Designing a nanobody against ribosome hibernation promoting factor

The target is the ribosome hibernation promoting factor of Ferrovibrio.

Target sequence: MKILTSGQQLDLGDSLRAYVEEHLTAAVSKYMDNAIEANVVFRLDGSMYHCQCTVHIGAGISMQAAAEGNDIYVSFDQALDKLAKQVRRDKRKRRNHHQRPTETGDAA

Starting nanobody, numbered sequentially along the chain: QVQLQESGGGLVQAGGSLRLSCAASGSISSNDPMGWYRQAPGKQREFVAISRGDTEYYAGSVKGRFTISRDNAKNTVYLQMNSLEPEDTAVYYCNVFKKLKDYWGQGTQVTVSA

This is the structural model for those sequences.
């Protein structure tokens, strides 16, 4: 999966980009075998950082989540948590359709 | 403005331990991320561990073996590296991320021999 991280009128540091890459890859690869690309976009909206995460899984299908925080890391962590919940729910729907029982997992 | 000084690197046998230290000068809040990144020859610099507020994150390859800790009174971050393996050989860089800017130390060499 290719990860593109950008700021809208924000210069992002290499440390944040590496953090995003590590955590987004870990969260998505656990549940999605067919993820192609992810886009993470930061902006400063007044005094709050906004982070939008989008994952493209092929066939014109994507998942996205967004969050805000007073800290740019908080905005990403919160957006990633929401995205991971969507990914788990989508996998559960597909697994129920494919006749596999839900085995276990971290239901966070 | 932040200036960083790493120490504690060196040569160690596989299975051994090292403790890295990084002292920061300047004004740093406990919510400013401080952490460790590493770069092996011919590879990209990679995330190792970060301390932010009361939260610690680790790369999967070091989880359970490395421990980050932080002394906010001394503006110092530590990396305790246990059960070292030859693949941990790299230059280890201290980082502070403050106001969307990276501050990097000069790096300290860690070499793990078989």
């Amino acid at each position: 999966m290719k990860i593109l991280t950008s700021g809208q009128q924000l210069d992002l540091g290499d440390s944040l980009r590496a953090y995003v890459e590590e955590h987004l890859t870990a969260a998505v690869s656990k549940y999605m075998d067919n993820a192609i690309e992810a886009n993470v976009v930061f902006r400063l909206d007044g005094s709050m950082y906004h982070c939008q995460c989008t994952v493209h899984i092929g066939a014109g299908i994507s998942m996205q989540a967004a969050a805000e925080g007073n800290d740019i890391y908080v905005s990403f962590d919160q957006a990633l948590d929401k995205l991971a919940k969507q990914v788990r729910r989508d996998k559960r729907k597909r697994r129920n359709h494919h006749q596999r029982p839900t085995e276990t997992g971290d239901a966070a | 403005q932040v200036q960083l000084q790493e120490s504690g690197g060196g040569l160690v046998q596989a299975g051994g331990s090292l403790r890295l230290s990084c002292a920061a000068s300047g004004s740093i809040s406990s919510n400013d991320p401080m952490g460790w990144y590493r770069q092996a020859p011919g590879k990209q610099r990679e995330f190792v561990a970060i301390s932010r507020g009361d939260t610690e994150y680790y790369a999967g390859s070091v989880k359970g073996r490395f421990t980050i800790s932080r002394d906010n009174a001394k503006n110092t971050v530590y990396l305790q590296m246990n059960s070292l393996e030859p693949e941990d050989t790299a230059v280890y860089y201290c980082n502070v991320f403050k106001k969307l800017k990276d501050y990097w130390g000069q790096g300290t060499q860690v070499t793990v021999s078989a």

All the structures and binding outcomes described here come from computation, and none has been measured.

The first candidate makes the swap R52V in CDR2 and is predicted to impair binding severely. The nanobody's Arg52 lies against target Tyr73 and forms a salt bridge with target Asp77, whereas the valine variant cannot be placed reliably. Short, uncharged valine probably lacks both the reach and the charge for this site. The starting nanobody remains the parent sequence, the best design so far and the basis for the next swap.

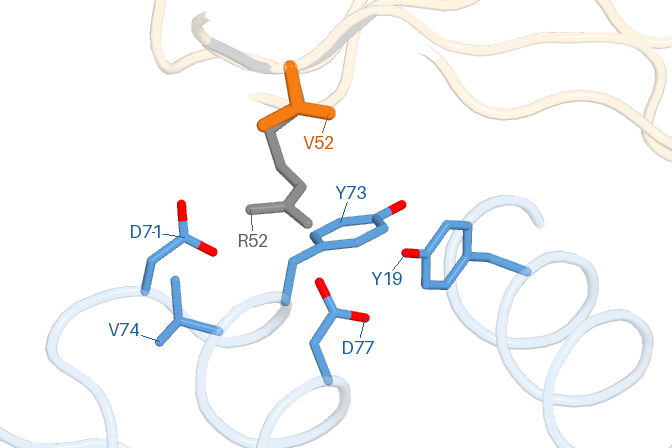
R52V overlaid on the parent's pose, with the old side chain gray, the new one orange, and target residues including Tyr73 and Asp77 blue. Each close-up shows one of several predicted models, with close polar atoms joined by dashes; the text goes by what most predictions agree on, which may be fewer bonds.

With Y58W, also in CDR2, the modelled interface is essentially unchanged. The binder's Tyr58 has no consistent contact with the target, and tryptophan only grazes target His23. The larger ring seems to find little extra surface to bury, and tyrosine is retained.

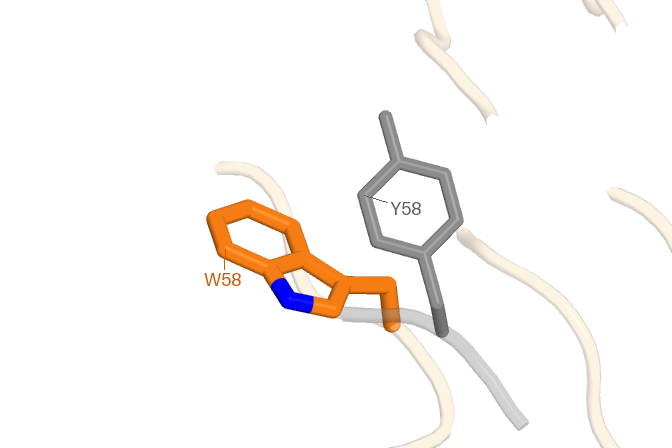
Y58W, with no target residue near enough to be drawn.

The CDR3 swap D102L is predicted to diminish binding greatly. The binder's Asp102 sits against target Gly13 and Ser15, hydrogen bonding to the backbone of Asp14 and Ser15 and to the Ser15 side chain. These residues lie at the start of a helix, where exposed backbone NH groups typically welcome a carboxylate. Leucine cannot accept hydrogen bonds, which may be why no dependable complex emerges.

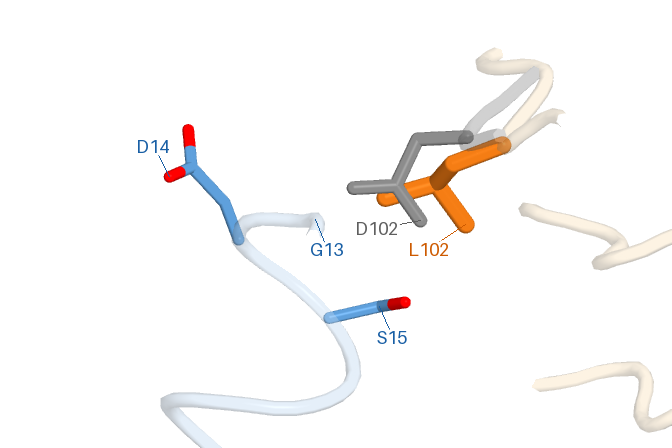
D102L overlaid on the parent's pose, beside target Gly13, Asp14 and Ser15.

Under D102T, at the same position, the modelled interface deteriorates sharply. The variant has no well-defined placement on the target. Threonine can hydrogen bond, but its single neutral hydroxyl is apparently no substitute for a carboxylate that engages both target Asp14 and Ser15.

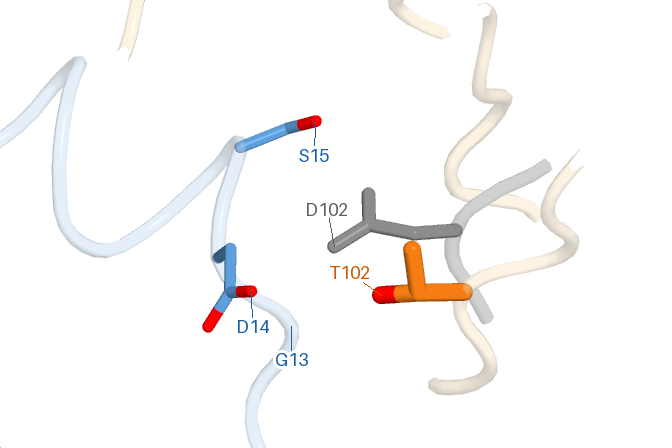
D102T, shown with target Gly13, Asp14 and Ser15.

The next candidate, D102H, is predicted to impair binding heavily. Its position on the target is uncertain, so no new contacts can be assigned. Histidine is polar, but its bulky ring carries no negative charge and probably suits the start of the target helix poorly. The parent sequence keeps Asp102.

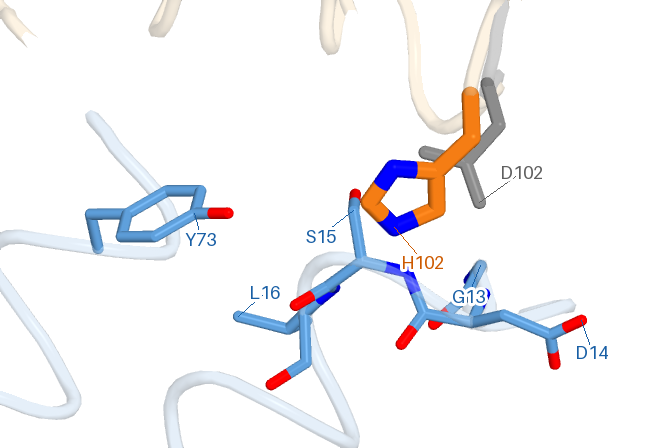
D102H superimposed on the parent's pose, near target Gly13 to Leu16 and Tyr73.

F97M, in CDR3, is predicted to improve binding. Both the old phenylalanine and the new methionine rest against target Tyr73, so the contacts alone do not explain the gain. One possibility is that a flexible, unbranched chain adapts to the tyrosine more easily than a rigid ring does. This candidate becomes the parent sequence.

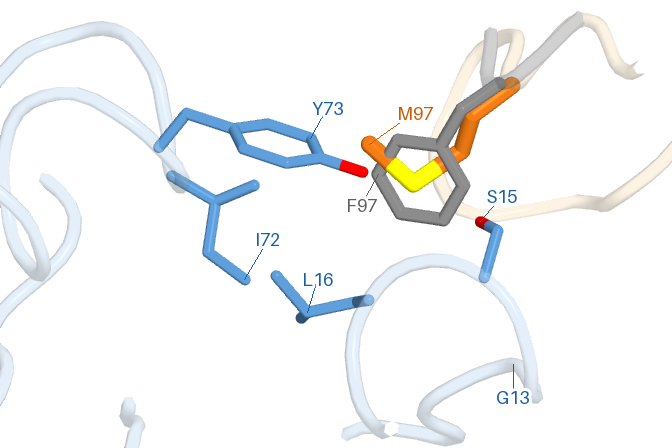
F97M among target residues including Ser15, Ile72 and Tyr73.

When L100F is introduced into CDR3, the modelled interface deteriorates badly. In the parent sequence, Leu100 makes nonpolar contact with target Tyr49 and Ile72, while the phenylalanine variant finds no convincing binding mode. Both side chains are hydrophobic, which suggests a problem of size or shape. Leucine stays.

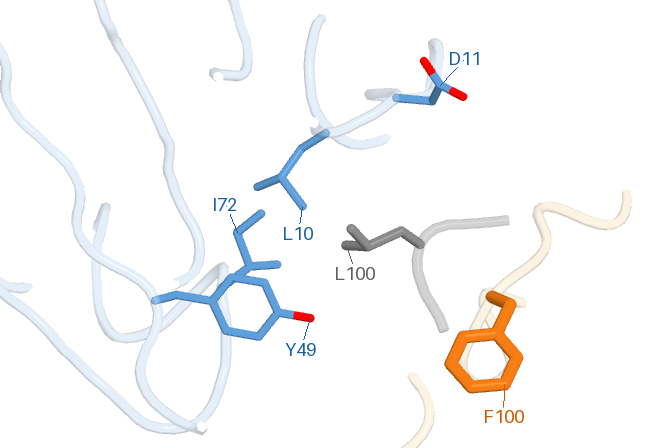
L100F overlaid on the parent's pose, with target Leu10, Asp11, Tyr49 and Ile72.

The CDR3 swap D102N is predicted to diminish binding steeply. Asparagine is almost the same size and shape as aspartate, yet the hydrogen-bonded arrangement at target Asp14 and Ser15 gives way to an uncertain complex. So conservative a swap points to the charged carboxylate itself as the likely requirement, and aspartate is kept.

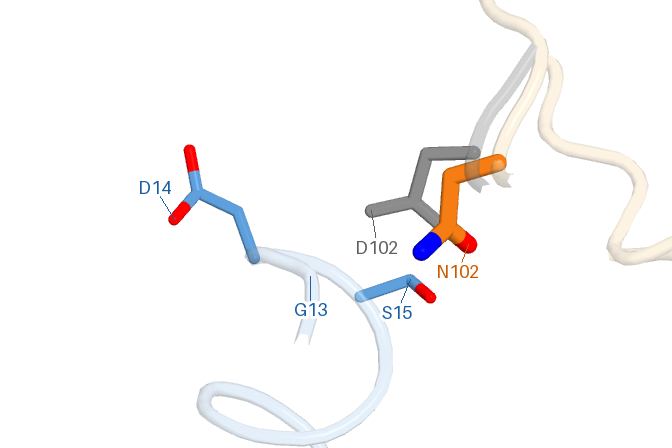
D102N superimposed on the parent's pose, next to target Gly13, Asp14 and Ser15.

In CDR2, R52S is predicted to impair binding greatly. Arg52 of the current parent touches target Tyr73 and forms salt bridges with Asp71 and Asp77, whereas serine offers only a hydrogen bond to Asp71. The effects also spread. Although binder Leu100 gains contact with target Leu10, binder Phe47 and Ile50 lose target Ala18 and Tyr19, respectively, and the backbone of binder Gly60 loses its hydrogen bond to target Glu22. Arginine, which is retained, may therefore help seat the whole nanobody.

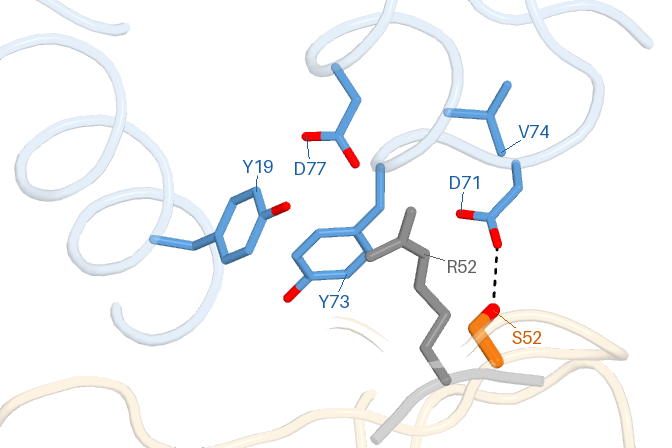
R52S, with target residues including Asp71, Tyr73 and Asp77.

The modelled interface deteriorates drastically with M97I in CDR3. The binder's Met97 leans on target Tyr73, but with isoleucine no trustworthy complex is obtained. Isoleucine branches right beside the backbone, unlike methionine or phenylalanine, and may crowd a site that accommodates those two. Methionine is kept.

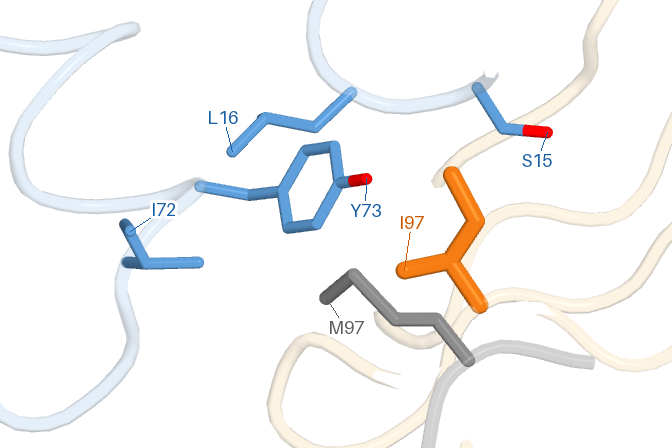
M97I beside target Ser15, Leu16, Ile72 and Tyr73.

D54G, in CDR2, is predicted to boost binding. Neither aspartate nor glycine touches the target consistently, so direct contacts offer no explanation. Glycine might let the loop turn more comfortably, or removing a negative charge might ease the approach to an acidic surface. The parent sequence now carries F97M and D54G.

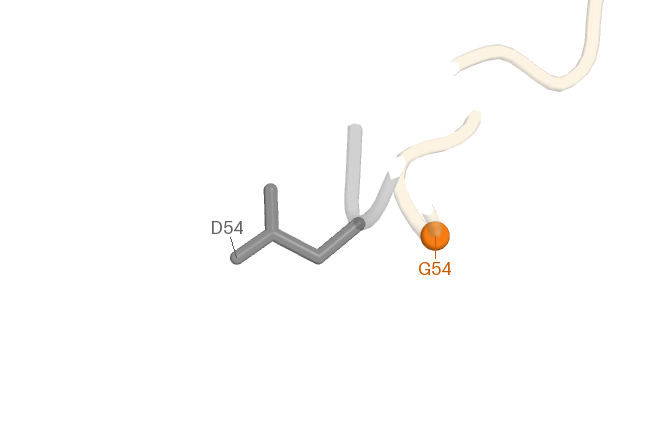
D54G, with no target residue within drawing range.

The candidate carrying L100M in CDR3 is predicted to diminish binding. In this parent, Leu100 contacts target Ile72, and methionine reaches target Leu10 and Tyr49 as well. Touching more residues need not mean fitting better: leucine's compact shape may match the site more closely and cost less freedom of movement on binding. The swap is dropped.

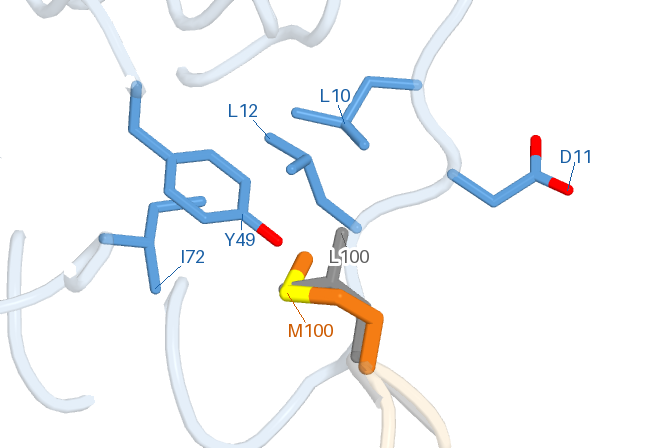
L100M among target residues including Leu10, Tyr49 and Ile72.

With R52M in CDR2, the modelled interface deteriorates. Methionine lies against target Asp71 and Tyr73, and binder Leu100 picks up target Leu10, but arginine's salt bridges to target Asp71 and Asp77 are gone. The setback is smaller than those from valine and serine in earlier parents, suggesting that length does part of the job and charge the rest. Arginine stays.

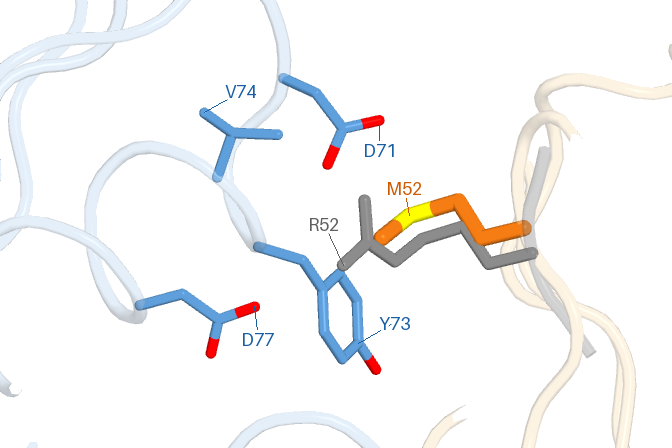
R52M, shown with target Asp71, Tyr73, Val74 and Asp77.

The CDR1 swap P33S leaves predicted binding about the same. Proline and serine both touch target Tyr73, so this contact does not appear to need proline's rigid ring. With no clear gain, the parent sequence is left as it is.

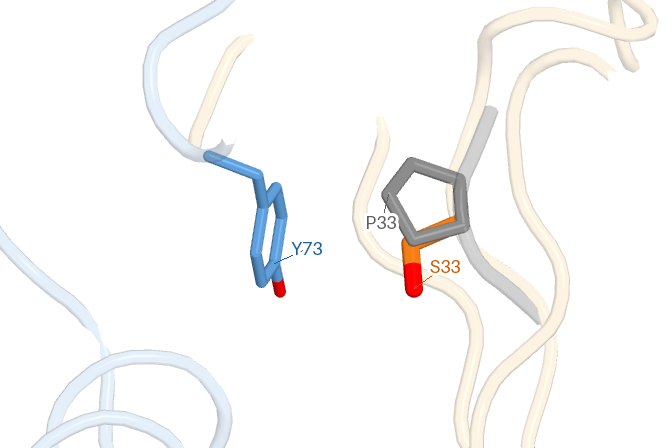
P33S next to target Tyr73.

L100F, now made in the parent that includes D54G, is predicted to impair binding severely. This time the contacts can be read: phenylalanine keeps leucine's contact with target Ile72 and adds target Tyr49. As with methionine, the added contact does not explain the loss, though the broad ring may fit awkwardly. Leucine is retained.

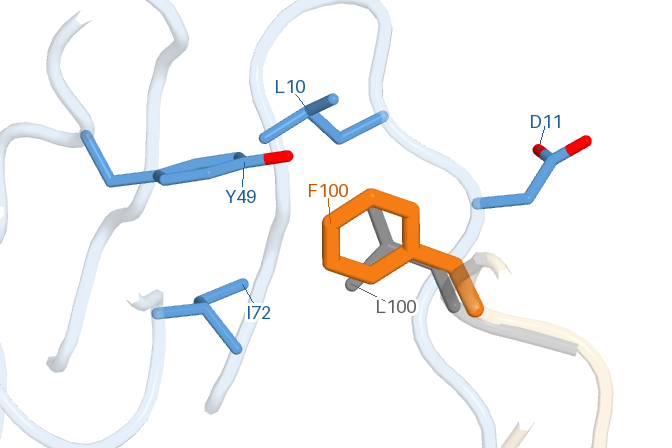
L100F beside target Leu10, Asp11, Tyr49 and Ile72.

Repeating D102H in the current parent is predicted to diminish binding sharply. Aspartate's hydrogen bonds to target Asp14 and Ser15 are again exchanged for a complex that cannot be modelled with confidence. The swaps adopted elsewhere evidently do not compensate, and the candidate is discarded.

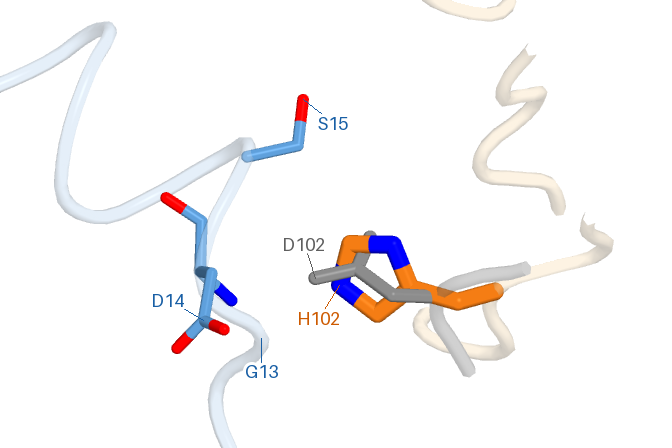
D102H with target Gly13, Asp14 and Ser15.

Under Y58H in CDR2, the modelled interface deteriorates. Tyr58 of this parent only brushes target His23, and histidine makes no lasting contact, but the neighbouring binder residue Tyr57 loses its contact with target Tyr19. Since tryptophan is tolerated, a large aromatic residue at position 58 may help indirectly by holding its neighbour in place. Tyr58 is kept.

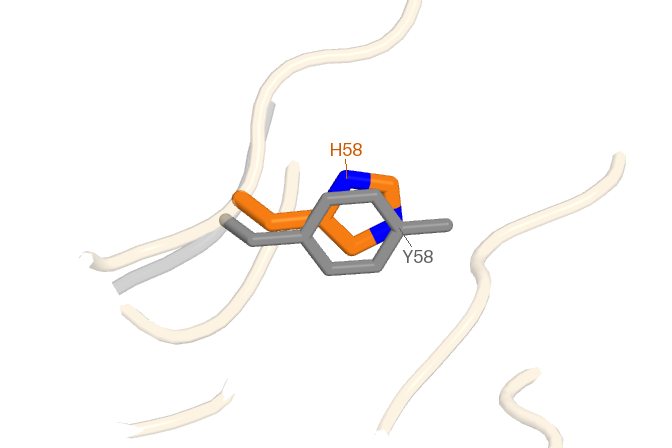
Y58H, with no target residue close enough to appear.

Y57K, in CDR2, is predicted to improve binding. Lysine preserves the contact that tyrosine makes with target Tyr19 and adds a salt bridge to target Asp77, already a partner of binder Arg52. Its hydrocarbon stem probably stands in for the ring while its charged tip complements the acidic patch. The swap joins the parent sequence.

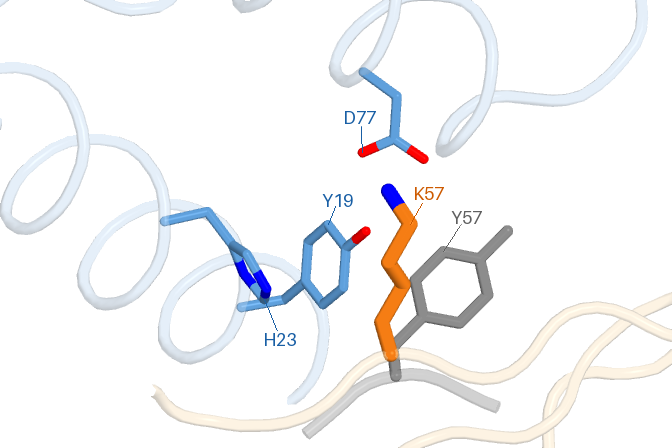
Y57K with target Tyr19, His23 and Asp77.

With A59H in CDR2, the modelled interface holds roughly steady. The binder's Ala59 rests against target Glu22, and histidine keeps that contact while adding a hydrogen bond to it. The new bond may do no more than replace bonds to water. The swap is not adopted.

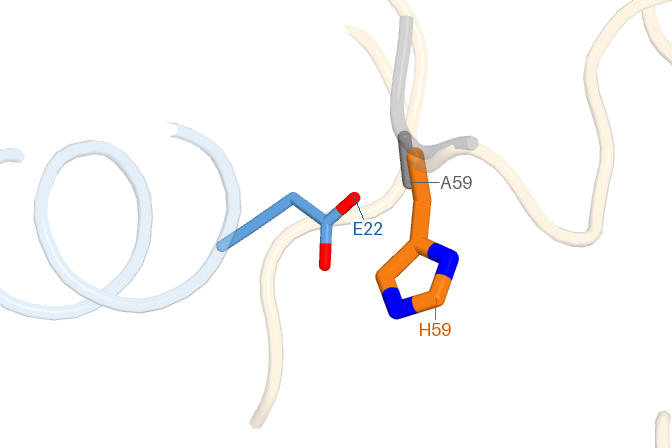
A59H beside target Glu22.

The best design overall combines F97M, D54G and Y57K. Its interface is modelled with confidence, and it is predicted to bind far better than the starting nanobody.

Final sequence: QVQLQESGGGLVQAGGSLRLSCAASGSISSNDPMGWYRQAPGKQREFVAISRGGTEKYAGSVKGRFTISRDNAKNTVYLQMNSLEPEDTAVYYCNVMKKLKDYWGQGTQVTVSA

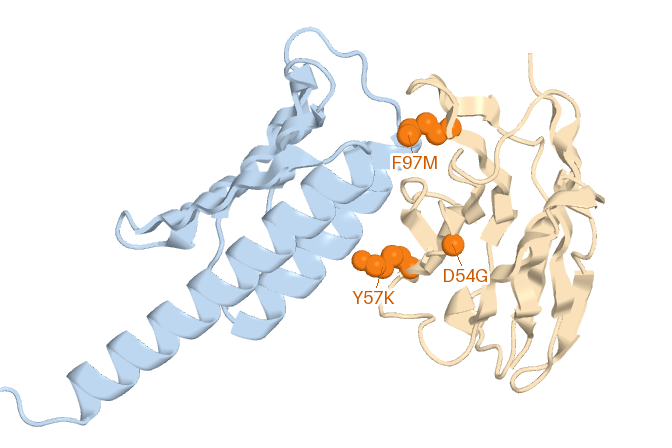
The whole final complex, with the target pale blue, the binder pale orange, and the side chains that differ from the start as orange spheres.

The predictions favor a binder with two charged anchors. One is Asp102, whose carboxylate meets the start of the target helix at Asp14 and Ser15. The other is the long, positive pair Arg52 and Lys57, facing the target's acidic patch of Asp71 and Asp77. Target Tyr73 is surrounded by binder Pro33, Ile50, Arg52 and a flexible Met97, while target Ile72 is best served by leucine at binder position 100. Glycine is preferred to aspartate at position 54. The framework residues Tyr37, Phe47, Gly60 and Trp104 line the target helix between Asp14 and His23, although their importance is untested.

The same predictions argue against replacing Asp102, even with asparagine, and against shortening or neutralizing Arg52. They also disfavor isoleucine at binder position 97, methionine or phenylalanine at 100, and histidine at 58. Positions 33, 58 and 59 accept serine, tryptophan and histidine, respectively, without clear benefit. On this target, matching charge and shape appears to matter more for predicted binding than adding contacts.